# Side-chain replacements at a nanobody interface with CheD

The target is the probable bacterial chemoreceptor glutamine deamidase CheD.

Target sequence: MFKTDDVLLQPGDFCFASAGTRIRTLLGSCISISMWHPRRRVGGMCHYMIPRRRRTPGVHHELSGRYADEAIELFLRELHRNNTLPHEYQVKMFGGGNQFPAFRRELDIPRQNIEIGLELLEHHGFELTATHLGGTGARHVVFDLTDGGVWMKHTGRYAADEATATAMQRAERSA

Starting nanobody, numbered sequentially along the chain: DVQLVESGGGLVQPGGSLRLSCAASESFNRLQAMAWYRQGPGEQRELVAVIRAGDYIRYADSVKGRFTISRDNAKNMVYLLMSNLRPEDTAVYYCNRRGGGPWGQGTQVTVSS

Predicted complex (target, then binder):
């Protein structure tokens, strides 16, 4: 009937949709979180780049998917619109590759992105069902809202990284 | 909260035309797909047309060539231009985001001689 809507999620984008949509993204140091409601077949994906926006007193900003905290708020608004709760969603998290592993560990944006994402998900009562985080290289992620399946390919890894790589992690739930 | 208000329905004769409008209370995210649905008497609500940006537009087979969906992001509006209407197009028409959420009241379209 309707052809699949293929959505390319660029850095900072946020998409929430329903069955019949497939969302894809490419990650380096950035993080994608996928959320899927199995009964409602609604869900979405973010692609955040850094943990938090710098605060500017007295300025009201539209929420942006560039920031982890705002990306989670965007998800929470969609859950509210659907009259659903965090524990009802299958949640998966990808990314956080360290593009410069031997350089300036104190300014490790990929690690900060991983840490804040995990903290925010736990704080709001989400239950992570799969992760593929850290290491080096790039991750190509495809999320199909029709069945909740997530496919991931991890490329460009350094040699030390290969022992920890799960080549094509099946991010689908094992029942 | 985003509210969606449908308008433009009415009584028309077979072969006639109507333009439905959907006003949104807030701007749409640039990746947000919008859709028109319809529900005939005693029927389930069905998807009629979908638009996401200008490059993804799809129609149910029953309305292809007769209906045109469009959107004006500056005005937060979605439209459905219906032409060559048939009695089986009689339904309440709803606009919504393709991502769930509450439904509006809809707008009645009745095609009868």
């Amino acid at each position: 009937m309707f052809k699949t809507d293929d959505v390319l999620l660029q850095p900072g984008d946020f998409c929430f949709a329903s069955a019949g949509t497939r969302i894809r993204t490419l990650l380096g140091s950035c993080i994608s979180i996928s959320m899927w409601h199995p009964r409602r077949r609604v869900g979405g994906m973010c692609h955040y780049m850094i943990p938090r926006r710098r605060r500017t007193p007295g300025v009201h900003h539209e929420l942006s998917g560039r920031y982890a905290d705002e990306a989670i708020e965007l998800f929470l608004r969609e859950l509210h619109r659907n009259n659903t709760l965090p524990h009802e969603y299958q949640v998966k998290m990808f990314g956080g590759g360290n593009q410069f592993p031997a350089f300036r560990r104190e300014l490790d944006i990929p690690r900060q992105n991983i840490e804040i994402g995990l903290e925010l998900l736990e704080h709001h009562g989400f239950e992570l069902t799969a992760t593929h985080l850290g290491g080096t290289g790039a991750r190509h992620v495809v999320f199909d809202l029709t069945d909740g399946g997530v496919w991931m390919k991890h490329t460009g890894r350094y040699a030390a990284d290969e022992a920890t790589a799960t080549a094509m992690q099946r991010a689908e739930r094992s029942a | 909260d985003v509210q969606l208000v449908e308008s433009g329905g009415g009584l028309v004769q077979p072969g006639g035309s109507l333009r439905l409008s959907c006003a949104a209370s807030e701007s749409f995210n640039r990746l947000q797909a919008m859709a028109w649905y319809r529900q005939g008497p005693g029927e389930q609500r069905e998807l009629v047309a979908v638009i996401r940006a200008g490059d993804y537009i799809r129609y149910a087979d029953s309305v292809k060539g007769r209906f045109t969906i469009s959107r004006d992001n500056a005005k937060n509006m979605v439209y459905l231009l219906m032409s060559n209407l048939r009695p089986e197009d009689t339904a309440v028409y709803y606009c919504n985001r393709r991502g769930g959420g509450p439904w509006g009241q809809g707008t009645q379209v009745t095609v009868s001689s």

All structures and binding outcomes here come from prediction, and none has been measured.

## The CDR3 loop and the target's acidic N-terminal stretch

The first design changes binder glycine 99 to arginine in CDR3, where the glycine backbone hydrogen-bonds to target Asn82. In the prediction, this seems to hurt binding severely. No reliable complex emerges, possibly because the loop needs glycine's small size or flexibility here.

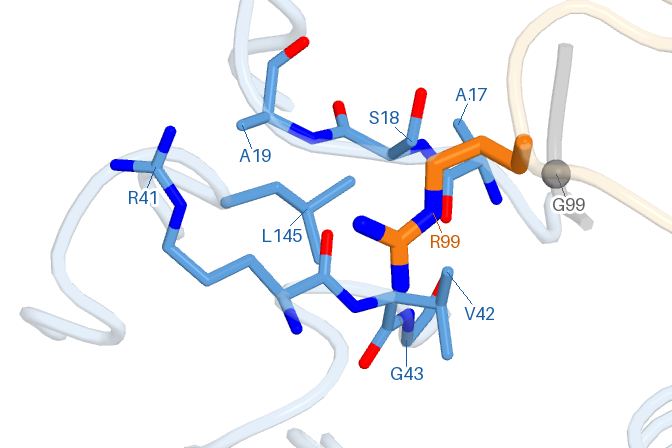
Glycine 99 (gray) to arginine (orange), overlaid on the baseline pose near target Ser18, Arg41 and Val42 (blue). Each close-up shows one of several predicted models, with close polar atoms joined by dashes; a bond that most other predictions lack is treated as absent in the text.

In CDR2, binder arginine 52 lies against target Asp5 and Val7, forms a salt bridge with Asp5 and hydrogen-bonds to the Asp6 backbone. On changing arginine 52 to leucine, modelled binding drops sharply. The nanobody has no dependable placement, plausibly because leucine cannot supply those polar interactions.

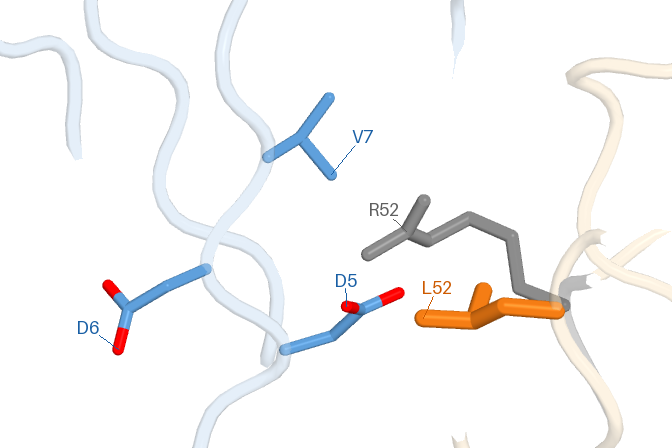
Arginine 52 to leucine, overlaid on the baseline pose beside target Asp5, Asp6 and Val7.

Changing arginine 52 to glutamine offers the same target residues a neutral, polar group. This design is predicted to be strongly affinity-lowering. Its pose is uncertain, and hydrogen bonding without arginine's charge and reach is probably insufficient.

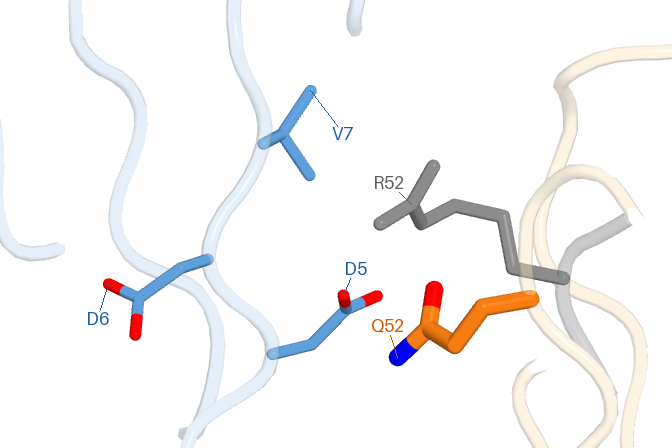
Arginine 52 to glutamine, overlaid on the baseline pose beside target Asp5, Asp6 and Val7.

Binder proline 102 rests against Arg81 in a target helix. Changing proline 102 to phenylalanine is predicted to weaken binding greatly. No trustworthy pose results, perhaps because the aromatic ring is too bulky or CDR3 loses proline's rigidity.

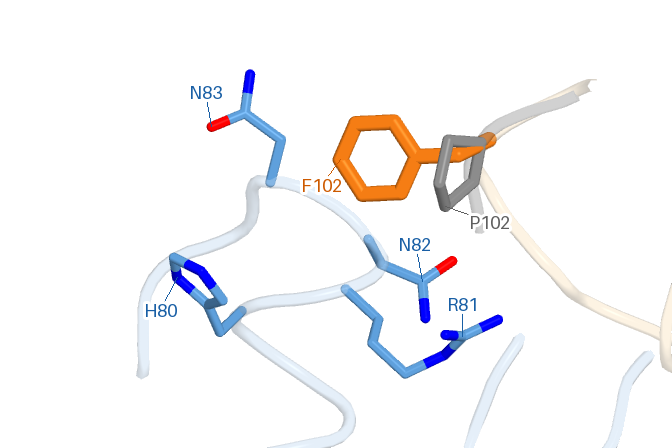
Proline 102 to phenylalanine, overlaid on the baseline pose near target His80 to Asn83.

Binder glycine 100 only grazes target Val42, Arg81 and Asn82. For predicted binding, changing glycine 100 to threonine is beneficial, and this design replaces the starting nanobody as the baseline. Threonine settles against target Phe16, Ala17, Ser18 and Val42, probably filling space that glycine leaves empty. The binder backbone also gains a hydrogen bond from Arg98 to target Ser18 and loses that from Gly99 to target Asn82.

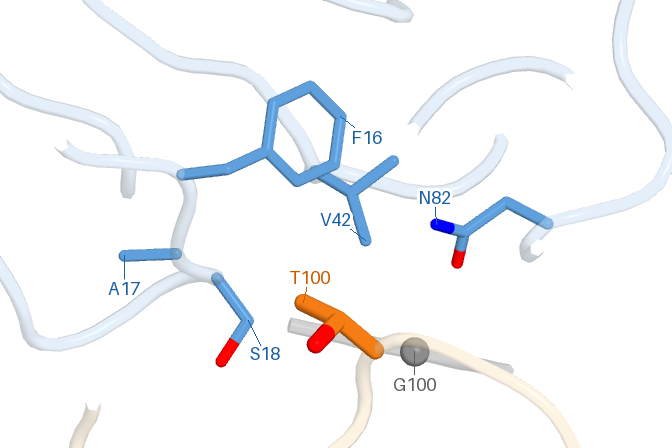
Glycine 100 to threonine, with target Phe16, Ala17, Ser18 and Val42.

Changing binder arginine 52 to lysine keeps a positive charge at the position that pairs with target Asp5. By prediction, this design may well bind far less tightly than the baseline. The pose shifts, with lysine forming a salt bridge to target Asp13 and a hydrogen bond to the Phe14 backbone. CDR1 loses contacts with target Val7 and Asp13 and gains others with Glu62 and Ser64. Charge alone seems insufficient, and arginine's broad guanidinium group may hold the original alignment.

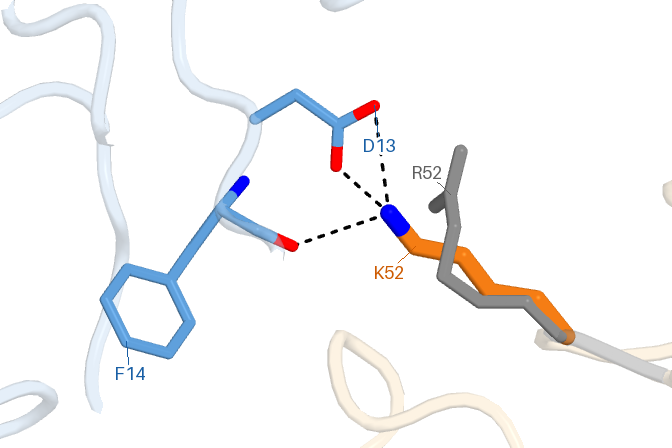
Arginine 52 to lysine, with the baseline binder overlaid on the new pose near target Asp13 and Phe14.

## The target's Asn82 and its Asp13–Ser18 strand

Binder glycine 101 hydrogen-bonds through its backbone to target Asn82. Changing glycine 101 to arginine seems to hurt binding in the model. The bond persists and the side chain meets target Arg40 and Asn82, but binder Thr100 loses touch with target Phe16 and Ala17. Repulsion from the nearby positive charge of target Arg40 is a likely cause.

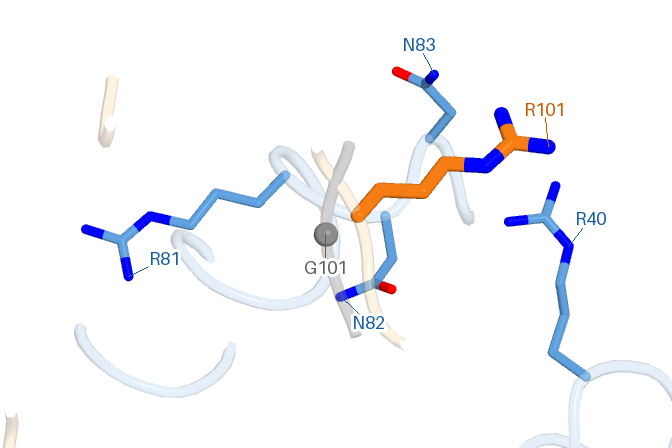
Glycine 101 to arginine, with target Arg40, Arg81, Asn82 and Asn83.

In CDR1, binder leucine 31 sits against target Val7, Asp13 and Cys15. On changing leucine 31 to asparagine, computed binding falls steeply. No clear pose is found, and a polar amide probably suits the nonpolar surface of Val7 and Cys15 poorly.

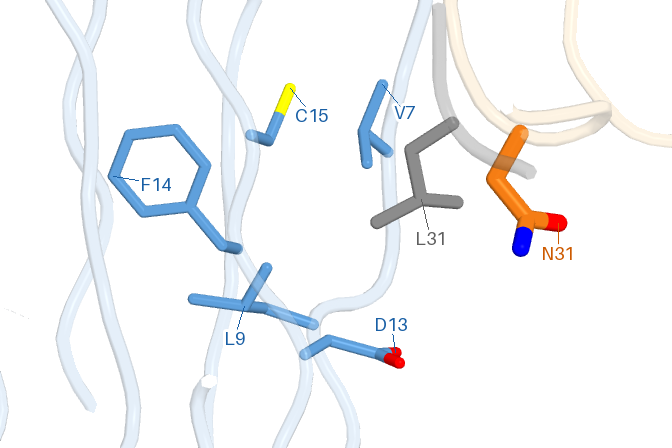
Leucine 31 to asparagine, overlaid on the baseline pose near target Val7, Asp13 and Cys15.

Binder threonine 100 contacts target Phe16, Ala17, Ser18 and Val42. Changing threonine 100 to methionine is predicted to be affinity-enhancing, and the replacement enters the baseline. Methionine keeps these contacts except Ser18. Its longer, flexible, nonpolar side chain may fit this hydrophobic patch more closely.

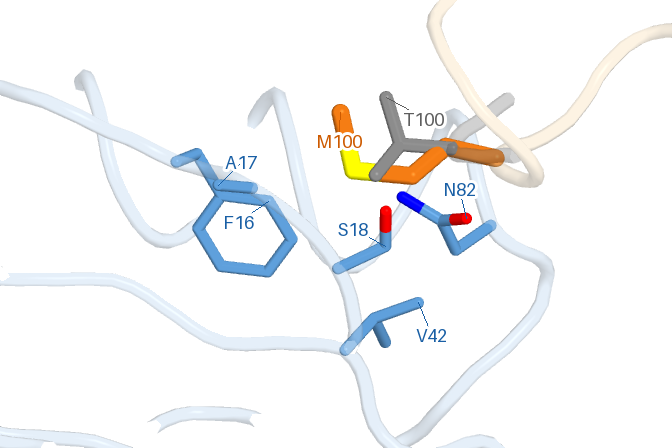
Threonine 100 to methionine, with target Phe16, Ala17, Ser18 and Val42.

## The target's N-terminal loop and Ser18

Binder arginine 58, in CDR2, lies against target Phe2 and Lys3, close to the lysine's like charge. Changing arginine 58 to asparagine is predicted to weaken binding greatly. The complex cannot be placed reliably. Packing by the long side chain may be worth more than relief from repulsion.

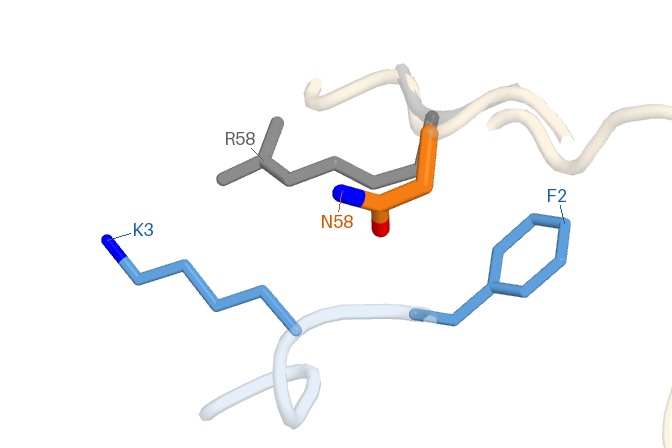
Arginine 58 to asparagine, overlaid on the baseline pose beside target Phe2 and Lys3.

Binder arginine 98, in CDR3, makes a backbone hydrogen bond to target Ser18. For modelled binding, changing arginine 98 to histidine is highly detrimental. That bond survives, while binder Arg52 loses its bond to the target Asp6 backbone. The local contacts do not explain so large an effect.

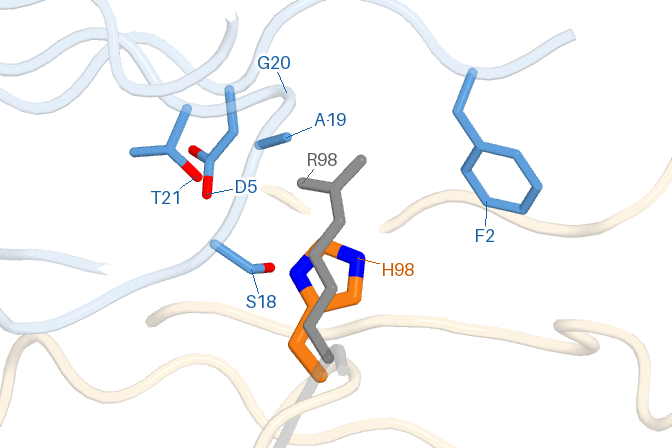
Arginine 98 to histidine, with target Phe2, Asp5 and Ser18 to Thr21.

Changing arginine 98 to methionine puts a long, uncharged side chain at the same position beside target Ser18. This design is expected to bind much less tightly than the baseline. The Ser18 bond again remains, but the backbone bond from binder Gly101 to target Asn82 disappears. Both replacements suggest a role for arginine's charge or shape that the contacts do not reveal.

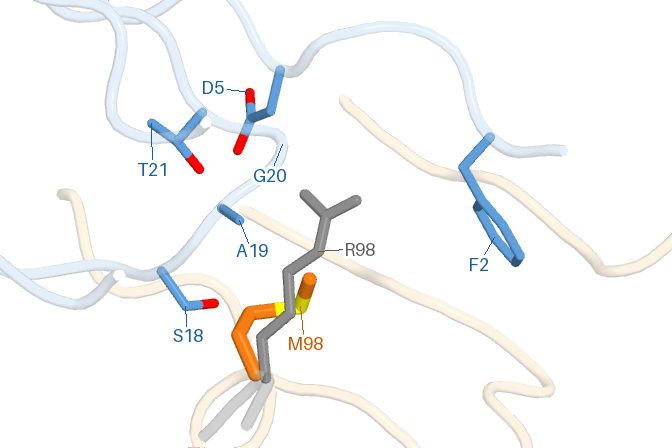
Arginine 98 to methionine, with target Phe2, Asp5 and Ser18 to Thr21.

Binder tyrosine 56, in CDR2, lies along target Lys3, Thr4 and Asp5 and hydrogen-bonds to the Lys3 backbone. Changing tyrosine 56 to glutamine seems to hurt predicted binding badly. Glutamine merely brushes target Asp6, and binder Asn29 and Arg52 lose their bonds to the target backbone at Phe14 and Asp6, respectively. The flat ring probably supports the target's N-terminal loop.

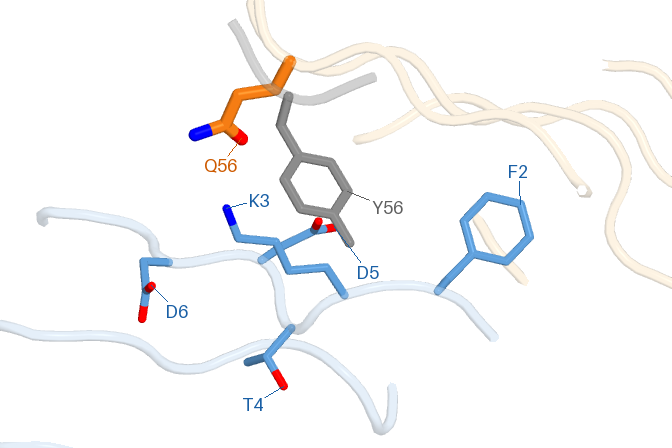
Tyrosine 56 to glutamine, with target Phe2 to Asp6.

Changing tyrosine 56 to asparagine presents a shorter amide to the same target loop. Binding drops markedly in the model. No convincing pose emerges, and asparagine likely lacks both the ring's surface and the hydroxyl's reach.

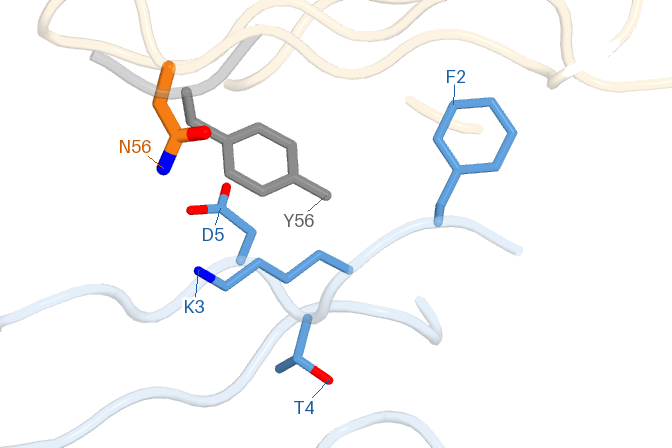
Tyrosine 56 to asparagine, overlaid on the baseline pose beside target Phe2 to Asp5.

Changing tyrosine 56 to isoleucine swaps the ring along that loop for a branched hydrocarbon. The design is computed to be strongly affinity-lowering. Its placement is uncertain too, suggesting that hydrophobicity cannot substitute for tyrosine's shape and hydrogen bond.

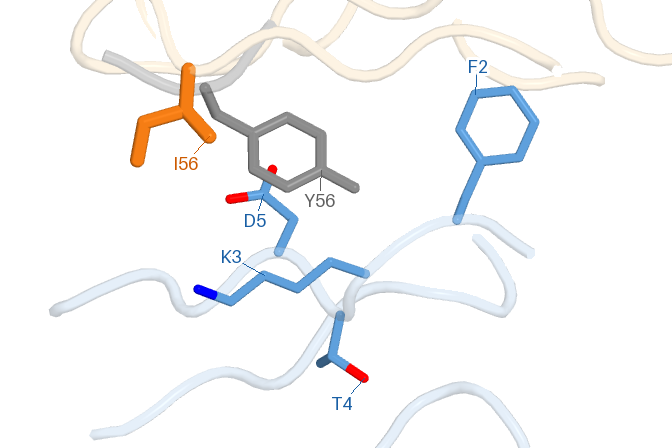
Tyrosine 56 to isoleucine, overlaid on the baseline pose beside target Phe2 to Asp5.

## CDR3 beside the target's Arg40 and Asn82

In the baseline, binder glycine 101 has its backbone bond to target Asn82. Changing glycine 101 to leucine is predicted to strengthen binding, and the replacement is kept. Leucine preserves that bond and nestles against target Arg40, Asn82 and Asn83, although binder Asn29 loses its bond to the target Phe14 backbone. Unlike arginine here, leucine probably adds packing without an electrostatic penalty.

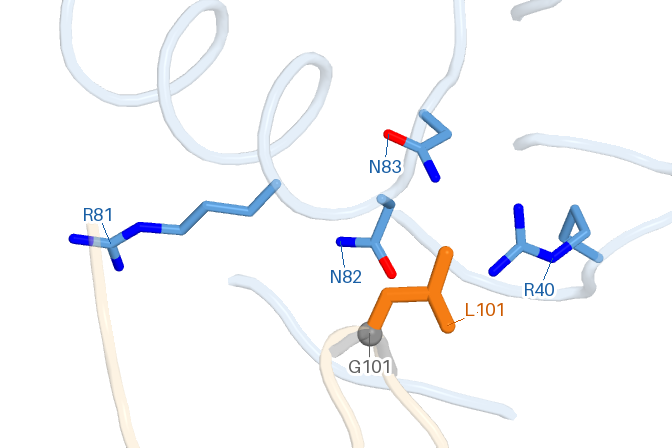
Glycine 101 to leucine, with target Arg40, Arg81, Asn82 and Asn83.

## The interface as a whole

The best design combines glycine 100 to methionine with glycine 101 to leucine. It is predicted to bind far better than the starting nanobody, and its interface is modelled with confidence.

Final sequence: DVQLVESGGGLVQPGGSLRLSCAASESFNRLQAMAWYRQGPGEQRELVAVIRAGDYIRYADSVKGRFTISRDNAKNMVYLLMSNLRPEDTAVYYCNRRGMLPWGQGTQVTVSS

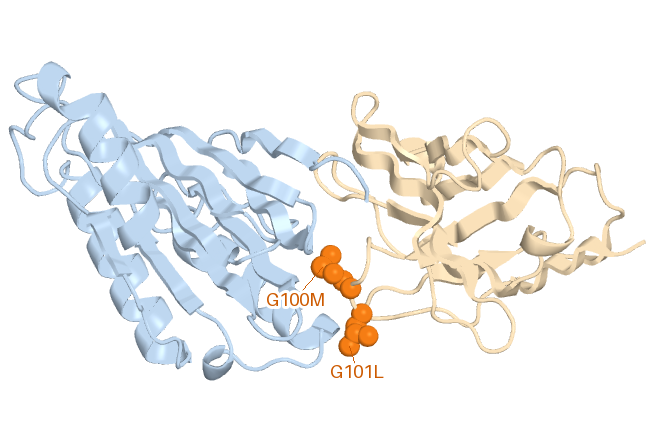
The final complex, with the target pale blue, the binder pale orange and binder Met100 and Leu101 as orange spheres.

The predictions favor nonpolar side chains at binder positions 100 and 101: methionine against target Phe16, Ala17 and Val42, and leucine against target Arg40, Asn82 and Asn83. They also favor keeping binder Leu31 on target Val7 and Cys15. Along the target's N-terminal stretch, the preferred binder groups are the guanidinium of Arg52, the phenol ring of Tyr56 and the long side chain of Arg58. Binder Arg98 is favored as well, for less evident reasons.

Further modelled contacts come from positions that are not varied here. Binder Leu47, Val50 and Ala60 meet target Phe2, and salt bridges join binder Arg30 to target Asp13, binder Arg97 to target Glu78, and binder Asp1 and Glu26 to target Arg81.

On the binder, the predictions disfavor positive charge at position 101, a small polar residue at 31 or 58, and the bulky replacements tried at Gly99 and Pro102. At position 52, they disfavor even the conservative change to lysine.